# Mutating a minibinder against a Burkholderia DUF1488 protein

The target is a DUF1488 domain-containing protein from Burkholderia.

Target sequence: MTNSFGWTYLRRDSDLVFHHQIGSKTFQVQVTHECLGDVFGSDGTREGDEKALSTNMSQIARIATAKALAGAESPLLVTNSDF

Starting binder sequence: SSDAEIVRRAKQTNVVVHIIYELQRDGIMPKLSQDEYDRETSRGLEAFDRFEAELAAAGIPLKAREMDRALYEELKRVLLQ

Co-folded model of the target and the binder:
């Protein structure tokens, strides 16, 4: 109910994307479908992927922040290899 | 700062960016450069902080649904000014 306004994740192919401001810059953070399943236990459905991302957002955001501080450009890609 | 604060900020950022997208889609706001996006997003996040502080200071409770609407309208107002 809360909305169609901005709490819904964006989609890029099978991956999920959210925005995160790190410092004064706004980054896209893209989390792969494979990572959501293999690392975070998603069942592979859209709803499962969104729940896995929401449940694990603190860890995902920390990885994305570390990549941004290291100079990576948007989108900050979070994959199996980050774990 | 804390993990909870990181998550809260990421969710707030996503709301602000979504509003900017809607305003651009509807022809109300022009396409923005990356620097302008960064600035508008920061402005929206500051408005988030201000709105919550003003409600707390006034002691005026809003139901979750009504608060979401008031907040969304305030963010739109700030981003258009």
């Amino acid at each position: 109910m809360t909305n169609s306004f901005g709490w819904t994740y964006l989609r890029r192919d099978s991956d999920l994307v959210f925005h995160h401001q790190i410092g004064s810059k706004t980054f896209q953070v893209q989390v792969t479908h494979e990572c959501l399943g293999d690392v975070f236990g998603s069942d592979g459905t859209r709803e499962g992927d969104e729940k896995a991302l929401s449940t694990n957002m603190s860890q995902i955001a920390r990885i994305a922040t570390a990549k941004a501080l290291a100079g990576a450009e948007s989108p900050l890609l979070v994959t199996n290899s980050d774990f | 700062s804390s993990d909870a604060e990181i998550v809260r900020r990421a969710k707030q950022t996503n709301v602000v960016v979504h509003i900017i997208y809607e305003l651009q889609r509807d022809g109300i706001m022009p396409k923005l450069s990356q620097d302008e996006y960064d600035r508008e997003t920061s402005r929206g996040l500051e408005a988030f902080d201000r709105f919550e502080a003003e409600l707390a200071a006034a002691g005026i409770p809003l139901k979750a649904r009504e608060m979401d609407r008031a907040l969304y309208e305030e963010l739109k107002r700030v981003l258009l000014q």

All structures and binding effects described here are computed by a structure prediction model, not measured in a laboratory.

## Candidate 1

Binder residues Glu22 and Asp68 have no steady contact with the target. What follows from mutating glutamate 22 to lysine and aspartate 68 to proline?

Prediction: Computed binding is about the same, and the starting design remains the parent sequence. Neither new residue engages the target, which may explain the tolerance, even though proline often disturbs helices.

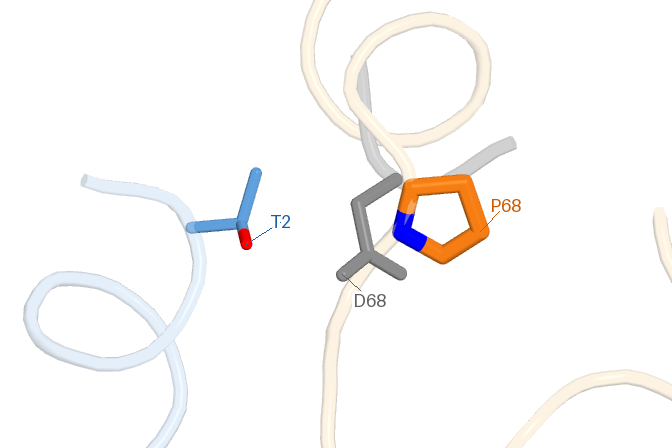
Aspartate 68 to proline near target Thr2, with the old side chain gray, the new one orange and the target blue. In every panel, a dashed line is a polar contact in that particular model; the text follows the consensus of the predictions, so the two can differ.

## Candidate 2

Binder Ile6 grazes target His20, Ala61 and Arg62, while binder His18 rests on target Phe5 and hydrogen-bonds to its backbone. How do isoleucine 6 to glutamate and histidine 18 to asparagine fare?

Prediction: The pair is expected to hurt. The model cannot place this binder reliably, so its contacts are unknown. Losing the ring against Phe5 or a hydrophobic group near Ala61 could be responsible.

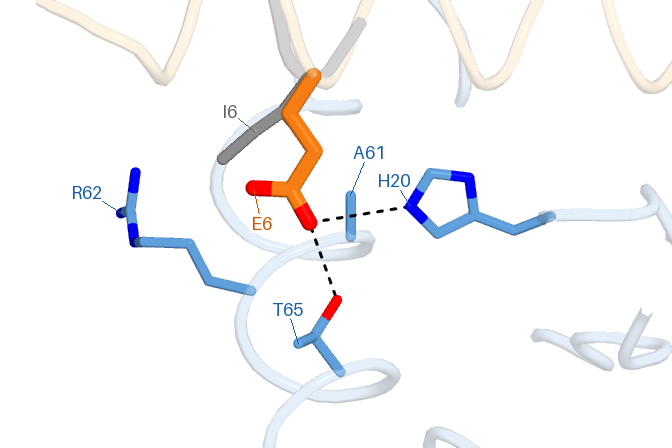
Isoleucine 6 to glutamate, with target His20, Ala61, Arg62 and Thr65.

## Candidate 3

Binder Asp3 touches target Ser58 and forms a salt bridge with Arg62; binder Ala10 sits against target His20. What do aspartate 3 to tyrosine and alanine 10 to tyrosine do?

Prediction: Computed binding goes down sharply, and no dependable pose emerges. One mutation removes a charge pair, and the other may force a large ring into space suited to a methyl group.

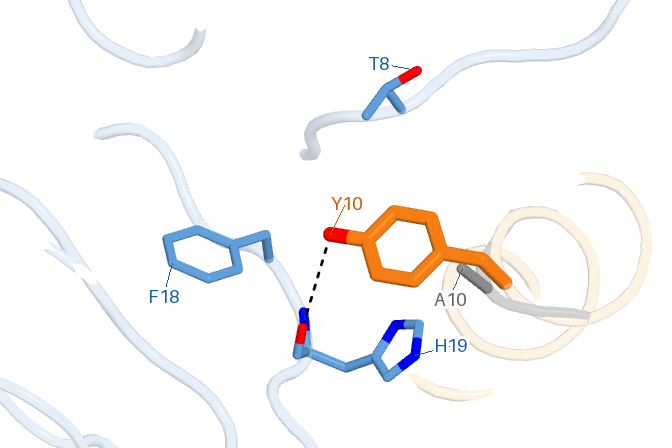
Alanine 10 to tyrosine, with the old binder overlaid on the new pose near target Thr8, Phe18 and His19.

## Candidate 4

Lys11, in the binder's first helix, lies against target Trp7, and Tyr37, in its second, just reaches target Thr26. What comes of lysine 11 to arginine and tyrosine 37 to leucine?

Prediction: This candidate scores above the parent sequence and replaces it. Arg11 keeps the Trp7 contact and hydrogen-bonds to the backbone of target Ser54. Leu37 still only brushes Thr26, but binder Gln34 and Asp38 gain hydrogen bonds to that residue. Arginine's flat, charged end may suit the aromatic ring, or leucine may let the second helix settle; neither is tested alone.

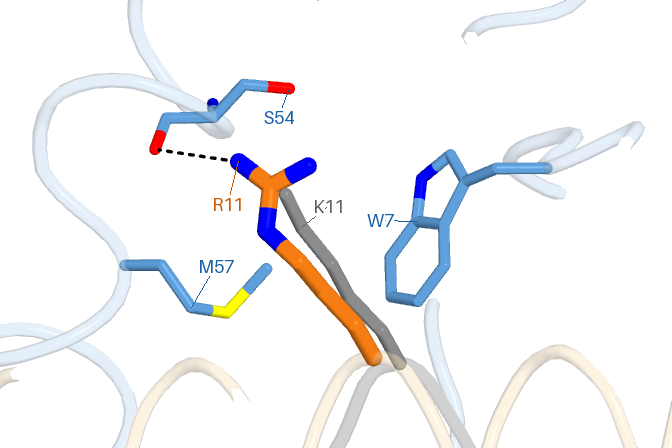
Lysine 11 to arginine, with target Trp7, Ser54 and Met57.

## Candidate 5

Binder Arg11 now contacts target Trp7 and Ser54, and binder Val17 leans on target His19. What is the effect of arginine 11 to phenylalanine with valine 17 to serine?

Prediction: The mutations are predicted to be harmful. Phe11 meets target Phe5 and Trp7 but gives up the Ser54 bond. Ser17 still touches His19, yet binder Tyr21 loses both its packing and its hydrogen bond there. A looser hold on His19 may outweigh the added aromatic contact.

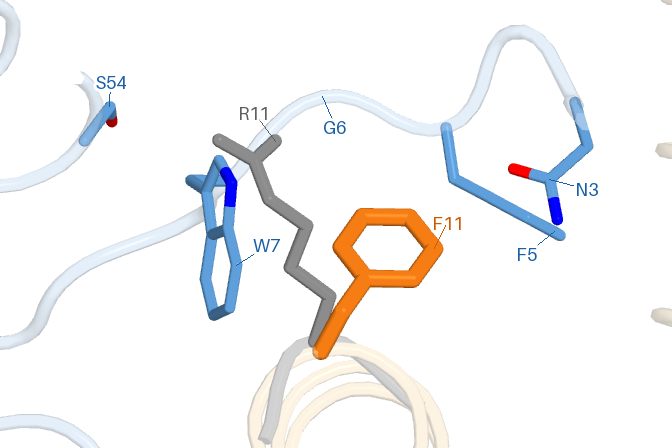
Arginine 11 to phenylalanine, with target Phe5, Trp7 and Ser54.

## Candidate 6

Binder Ser42 hydrogen-bonds to target Gln21, while binder Met67 has no consistent partner. How does the design respond to serine 42 to arginine and methionine 67 to isoleucine?

Prediction: It scores below the parent sequence. Arg42 hardly reaches Gln21, and the backbone of binder Asp38 loses its own bond to that residue. Ile67 stays out of contact, so the likelier cause is a long side chain upsetting the hydrogen bonds around Gln21.

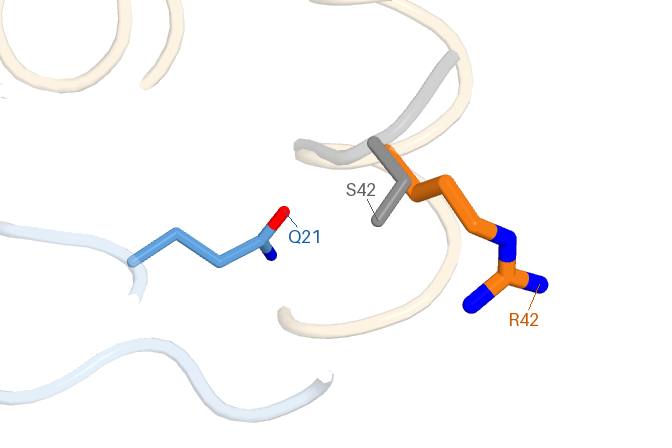
Serine 42 to arginine beside target Gln21.

## Candidate 7

Binder Asn14 touches target Trp7 and Phe18 and hydrogen-bonds to the target backbone at Thr8 and His19. Binder Leu71 skims target Phe5. What happens with asparagine 14 to phenylalanine and leucine 71 to phenylalanine?

Prediction: Computed binding goes down. Phe14 lies against target Trp7, Thr8, Tyr9 and Phe18, but its ring cannot reproduce the amide's hydrogen bonds. Phe71 has no lasting contact, and binder Arg11 leaves Trp7. Broader packing apparently fails to repay these losses.

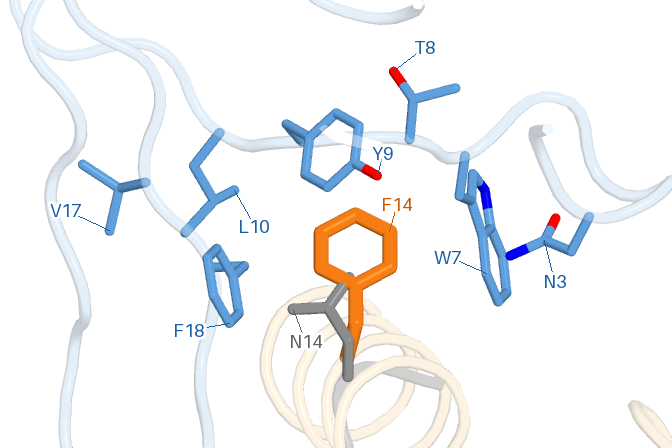
Asparagine 14 to phenylalanine among target Trp7, Thr8, Tyr9 and Phe18.

## Candidate 8

Binder Gln34 hydrogen-bonds to the backbone of target Thr26, and binder Asp68 now touches target Phe5. How do glutamine 34 to leucine and aspartate 68 to tyrosine compare with the parent sequence?

Prediction: They score far below it, with the binder's placement uncertain. Leucine cannot make glutamine's side-chain hydrogen bond, a plausible cost. Position 68 tolerates proline in candidate 1, though tyrosine's bulk could still contribute.

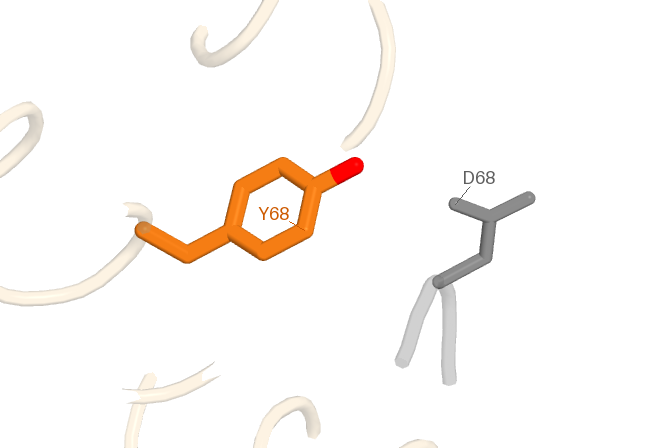
Aspartate 68 to tyrosine, with the old binder overlaid on the new pose and no target residue near enough to draw.

## Candidate 9

Binder Ile6 rests against target Ala61 and Arg62, and binder Val15 against target Phe5. What results from isoleucine 6 to lysine and valine 15 to tryptophan?

Prediction: Predicted binding is weaker. Lys6 touches target Ala61 and Thr65, and Trp15 touches target Phe5 and Gly6. Binder Asp3 no longer meets target Ser58, and binder Asp68 leaves Phe5. Lysine may be repelled by Arg62, and tryptophan may crowd the space around Phe5.

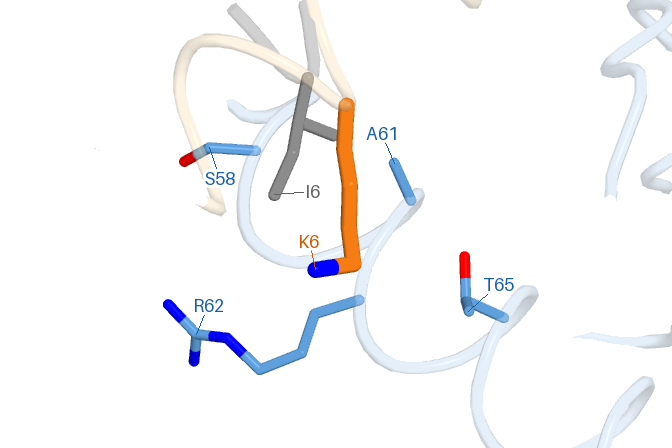
Isoleucine 6 to lysine, with target Ser58, Ala61, Arg62 and Thr65.

## Candidate 10

Binder Asp38 touches target Lys25 and hydrogen-bonds to target Gln21 and Thr26, both of which binder Thr41 brushes. What do aspartate 38 to glutamate and threonine 41 to histidine change?

Prediction: Together they are expected to hurt. Both new residues touch and hydrogen-bond to Thr26, but the backbone bond from position 38 to Gln21 disappears. Binder Asn14 also loses its bond to target Thr8, and binder Tyr21 releases target His19. The larger side chains may shift the binder enough to disturb its first helix.

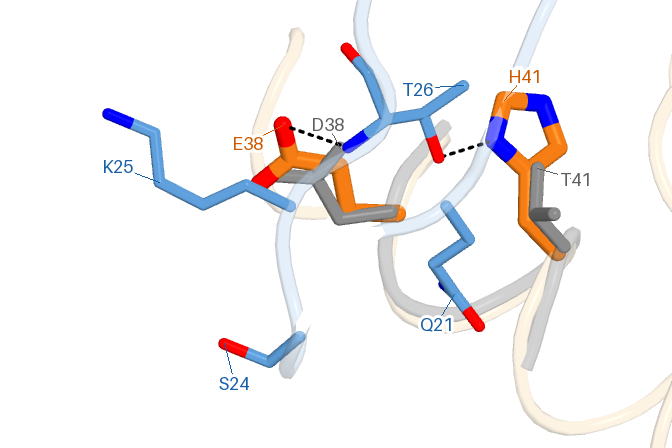
Aspartate 38 to glutamate and threonine 41 to histidine, with target Gln21, Ser24, Lys25 and Thr26.

## Candidate 11

Binder Gln34 and Ser42 hydrogen-bond to target Thr26 and Gln21, respectively. What follows from glutamine 34 to isoleucine and serine 42 to arginine?

Prediction: Computed binding goes down steeply, leaving no trustworthy pose. Read alongside candidates 6 and 8, this suggests that the second helix depends on its polar contacts, although neither mutation is isolated.

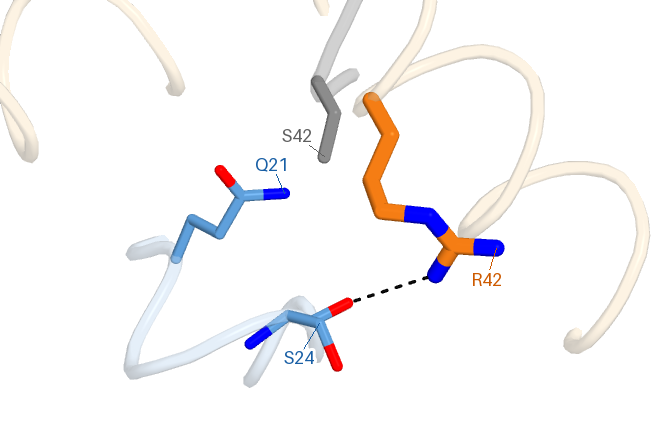
Serine 42 to arginine near target Gln21 and Ser24.

## Candidate 12

Binder Thr13 nestles against target His19, His20 and Gln21, while binder Tyr21 touches and hydrogen-bonds to His19. How do threonine 13 to lysine and tyrosine 21 to methionine fare?

Prediction: They are predicted to be very harmful, and the modelled complex is too uncertain to read. Lysine may be too long for this close approach, and methionine lacks tyrosine's ring and hydroxyl.

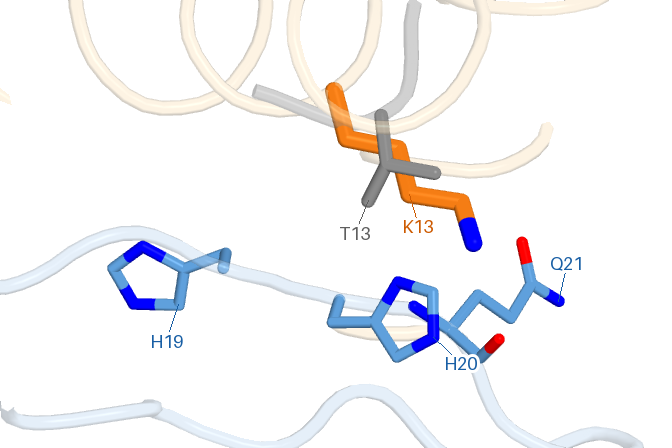
Threonine 13 to lysine, with target His19, His20 and Gln21.

## Candidate 13

Binder Arg11 contacts target Trp7 and the Ser54 backbone, and binder Val15 touches target Phe5. What is the effect of arginine 11 to glutamate with valine 15 to threonine?

Prediction: Computed binding goes up, and this becomes the parent sequence. Thr15, close to valine in shape, keeps the Phe5 contact and adds a hydrogen bond to Trp7, which Glu11 only grazes. Binder His18 gains contact with Trp7, and binder Asn14 gains packing against target His19 while losing its bond to target Thr8. Threonine seems the likelier contributor, but the two mutations are not separated.

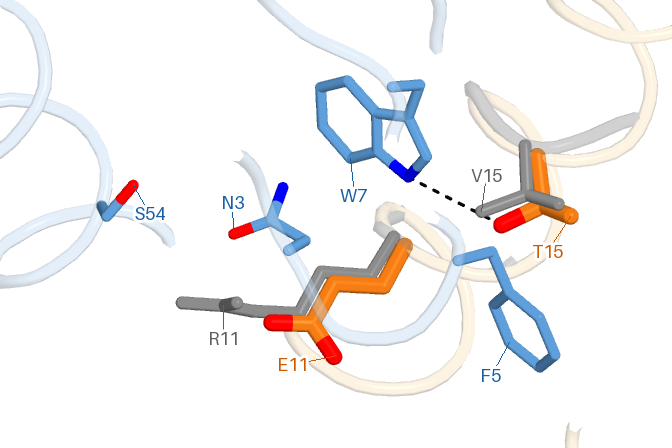
Valine 15 to threonine and arginine 11 to glutamate, with target Asn3, Phe5, Trp7 and Ser54.

## Candidate 14

Binder Glu11 scarcely meets target Trp7, and binder Thr13 lies against target His19, His20 and Gln21. What happens with glutamate 11 to arginine and threonine 13 to serine?

Prediction: The pair is expected to help and is carried forward into the parent sequence. Arg11 rests on Trp7 again, although binder Thr15 loses its hydrogen bond there. Ser13 touches His20 and Gln21 and bonds to the Gln21 backbone, perhaps because shedding a methyl group frees its hydroxyl to approach. Binder Asp68 also gains contacts with target Asn3 and Ser4. Either mutation could account for the improvement.

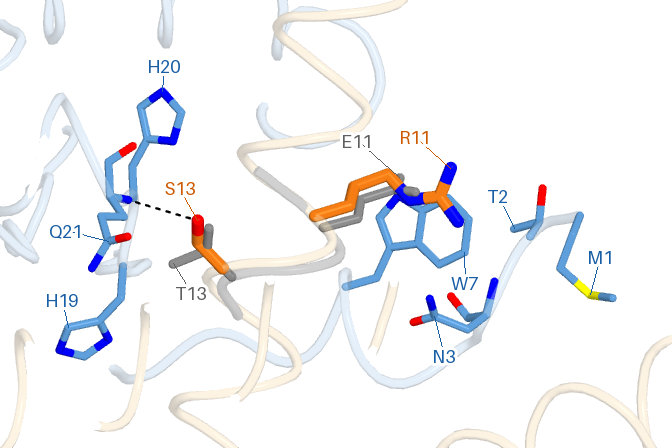
Threonine 13 to serine and glutamate 11 to arginine, with target Trp7, His19, His20 and Gln21.

## Candidate 15

Binder Ile6 sits against target Ala61, and binder Met67 now touches target Met1. What comes of isoleucine 6 to phenylalanine and methionine 67 to lysine?

Prediction: Predicted binding is much weaker. Phe6 meets target Arg62 and Thr65 instead of Ala61, and Lys67 finds no steady partner. Binder Asn14 also leaves target Phe18, and binder Asp68 leaves target Asn3. The ring may fit poorly against the target helix, while lysine gives up a nonpolar contact.

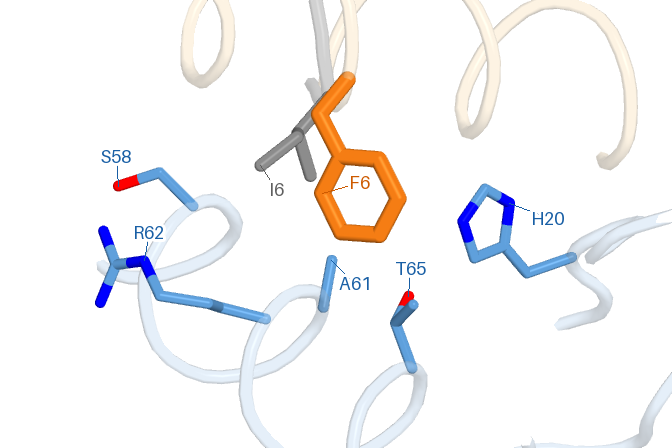
Isoleucine 6 to phenylalanine, with target His20, Ser58, Ala61, Arg62 and Thr65.

## Candidate 16

Binder Asp3 forms a salt bridge with target Arg62, and binder Thr15 touches target Phe5. How does the design respond to aspartate 3 to threonine and threonine 15 to histidine?

Prediction: It scores far below the parent sequence. Thr3 touches target Ser58 and Arg62 but has no charge to offer, His15 makes no stable contact, and binder Asp68 loses target Asn3. The missing salt bridge and Phe5 contact are both plausible causes.

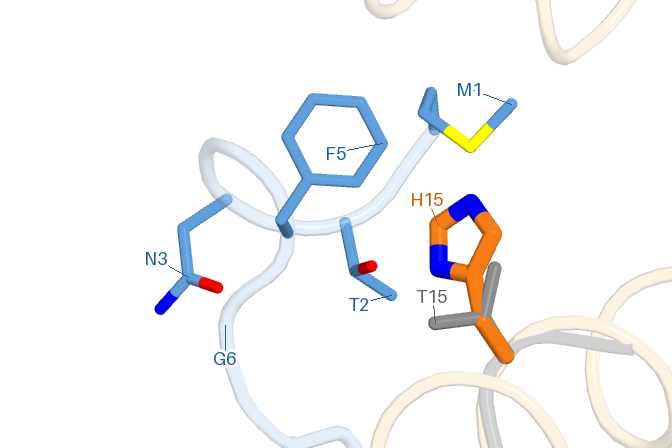
Threonine 15 to histidine, with target Met1, Thr2, Asn3, Phe5 and Gly6.

## What this target wants from a binder

Candidate 14 is the best design, with predicted binding far stronger than the start. It carries lysine 11 to arginine, threonine 13 to serine, valine 15 to threonine and tyrosine 37 to leucine.

Final binder sequence: SSDAEIVRRARQSNTVVHIIYELQRDGIMPKLSQDELDRETSRGLEAFDRFEAELAAAGIPLKAREMDRALYEELKRVLLQ

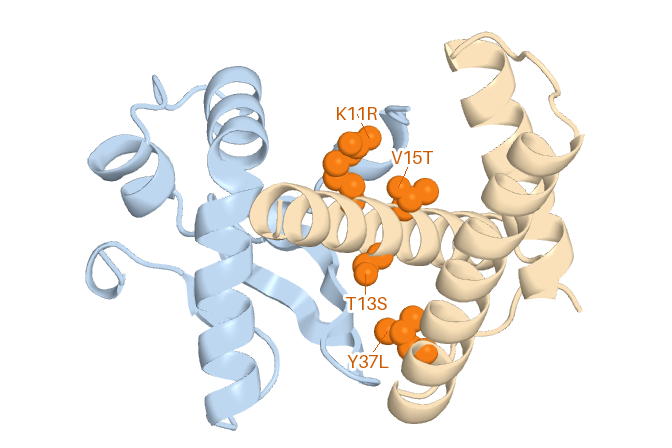
The final complex, with the target pale blue, the binder pale orange and side chains that differ from the start as orange spheres.

Because the mutations come in pairs, preferences at single positions are inferences. Along the binder's first helix, which carries much of the interface, the predictions favor an acidic residue at 3 for target Arg62, isoleucine at 6 for target Ala61, and small residues at 10 and 13 against target His20 and Gln21. They favor asparagine at 14 for bonds to the target backbone, compact threonine at 15 and histidine at 18 beside target Phe5, and valine at 17 and tyrosine at 21 on target His19. Arginine at 11 suits target Trp7, though glutamate also appears in an improved candidate.

On the second helix, the predictions favor keeping binder Gln34, Asp38, Thr41 and Ser42 as polar partners for target Gln21 and Thr26, with leucine at 37. On the third, binder Met67, Asp68 and Tyr72 cover the target's N-terminal residues.

The predictions argue against bulky replacements at binder positions 6, 10, 13, 15 and 42, against removing the charge at 3, and against trading hydrogen bonds at 14 or 34 for hydrophobic surface.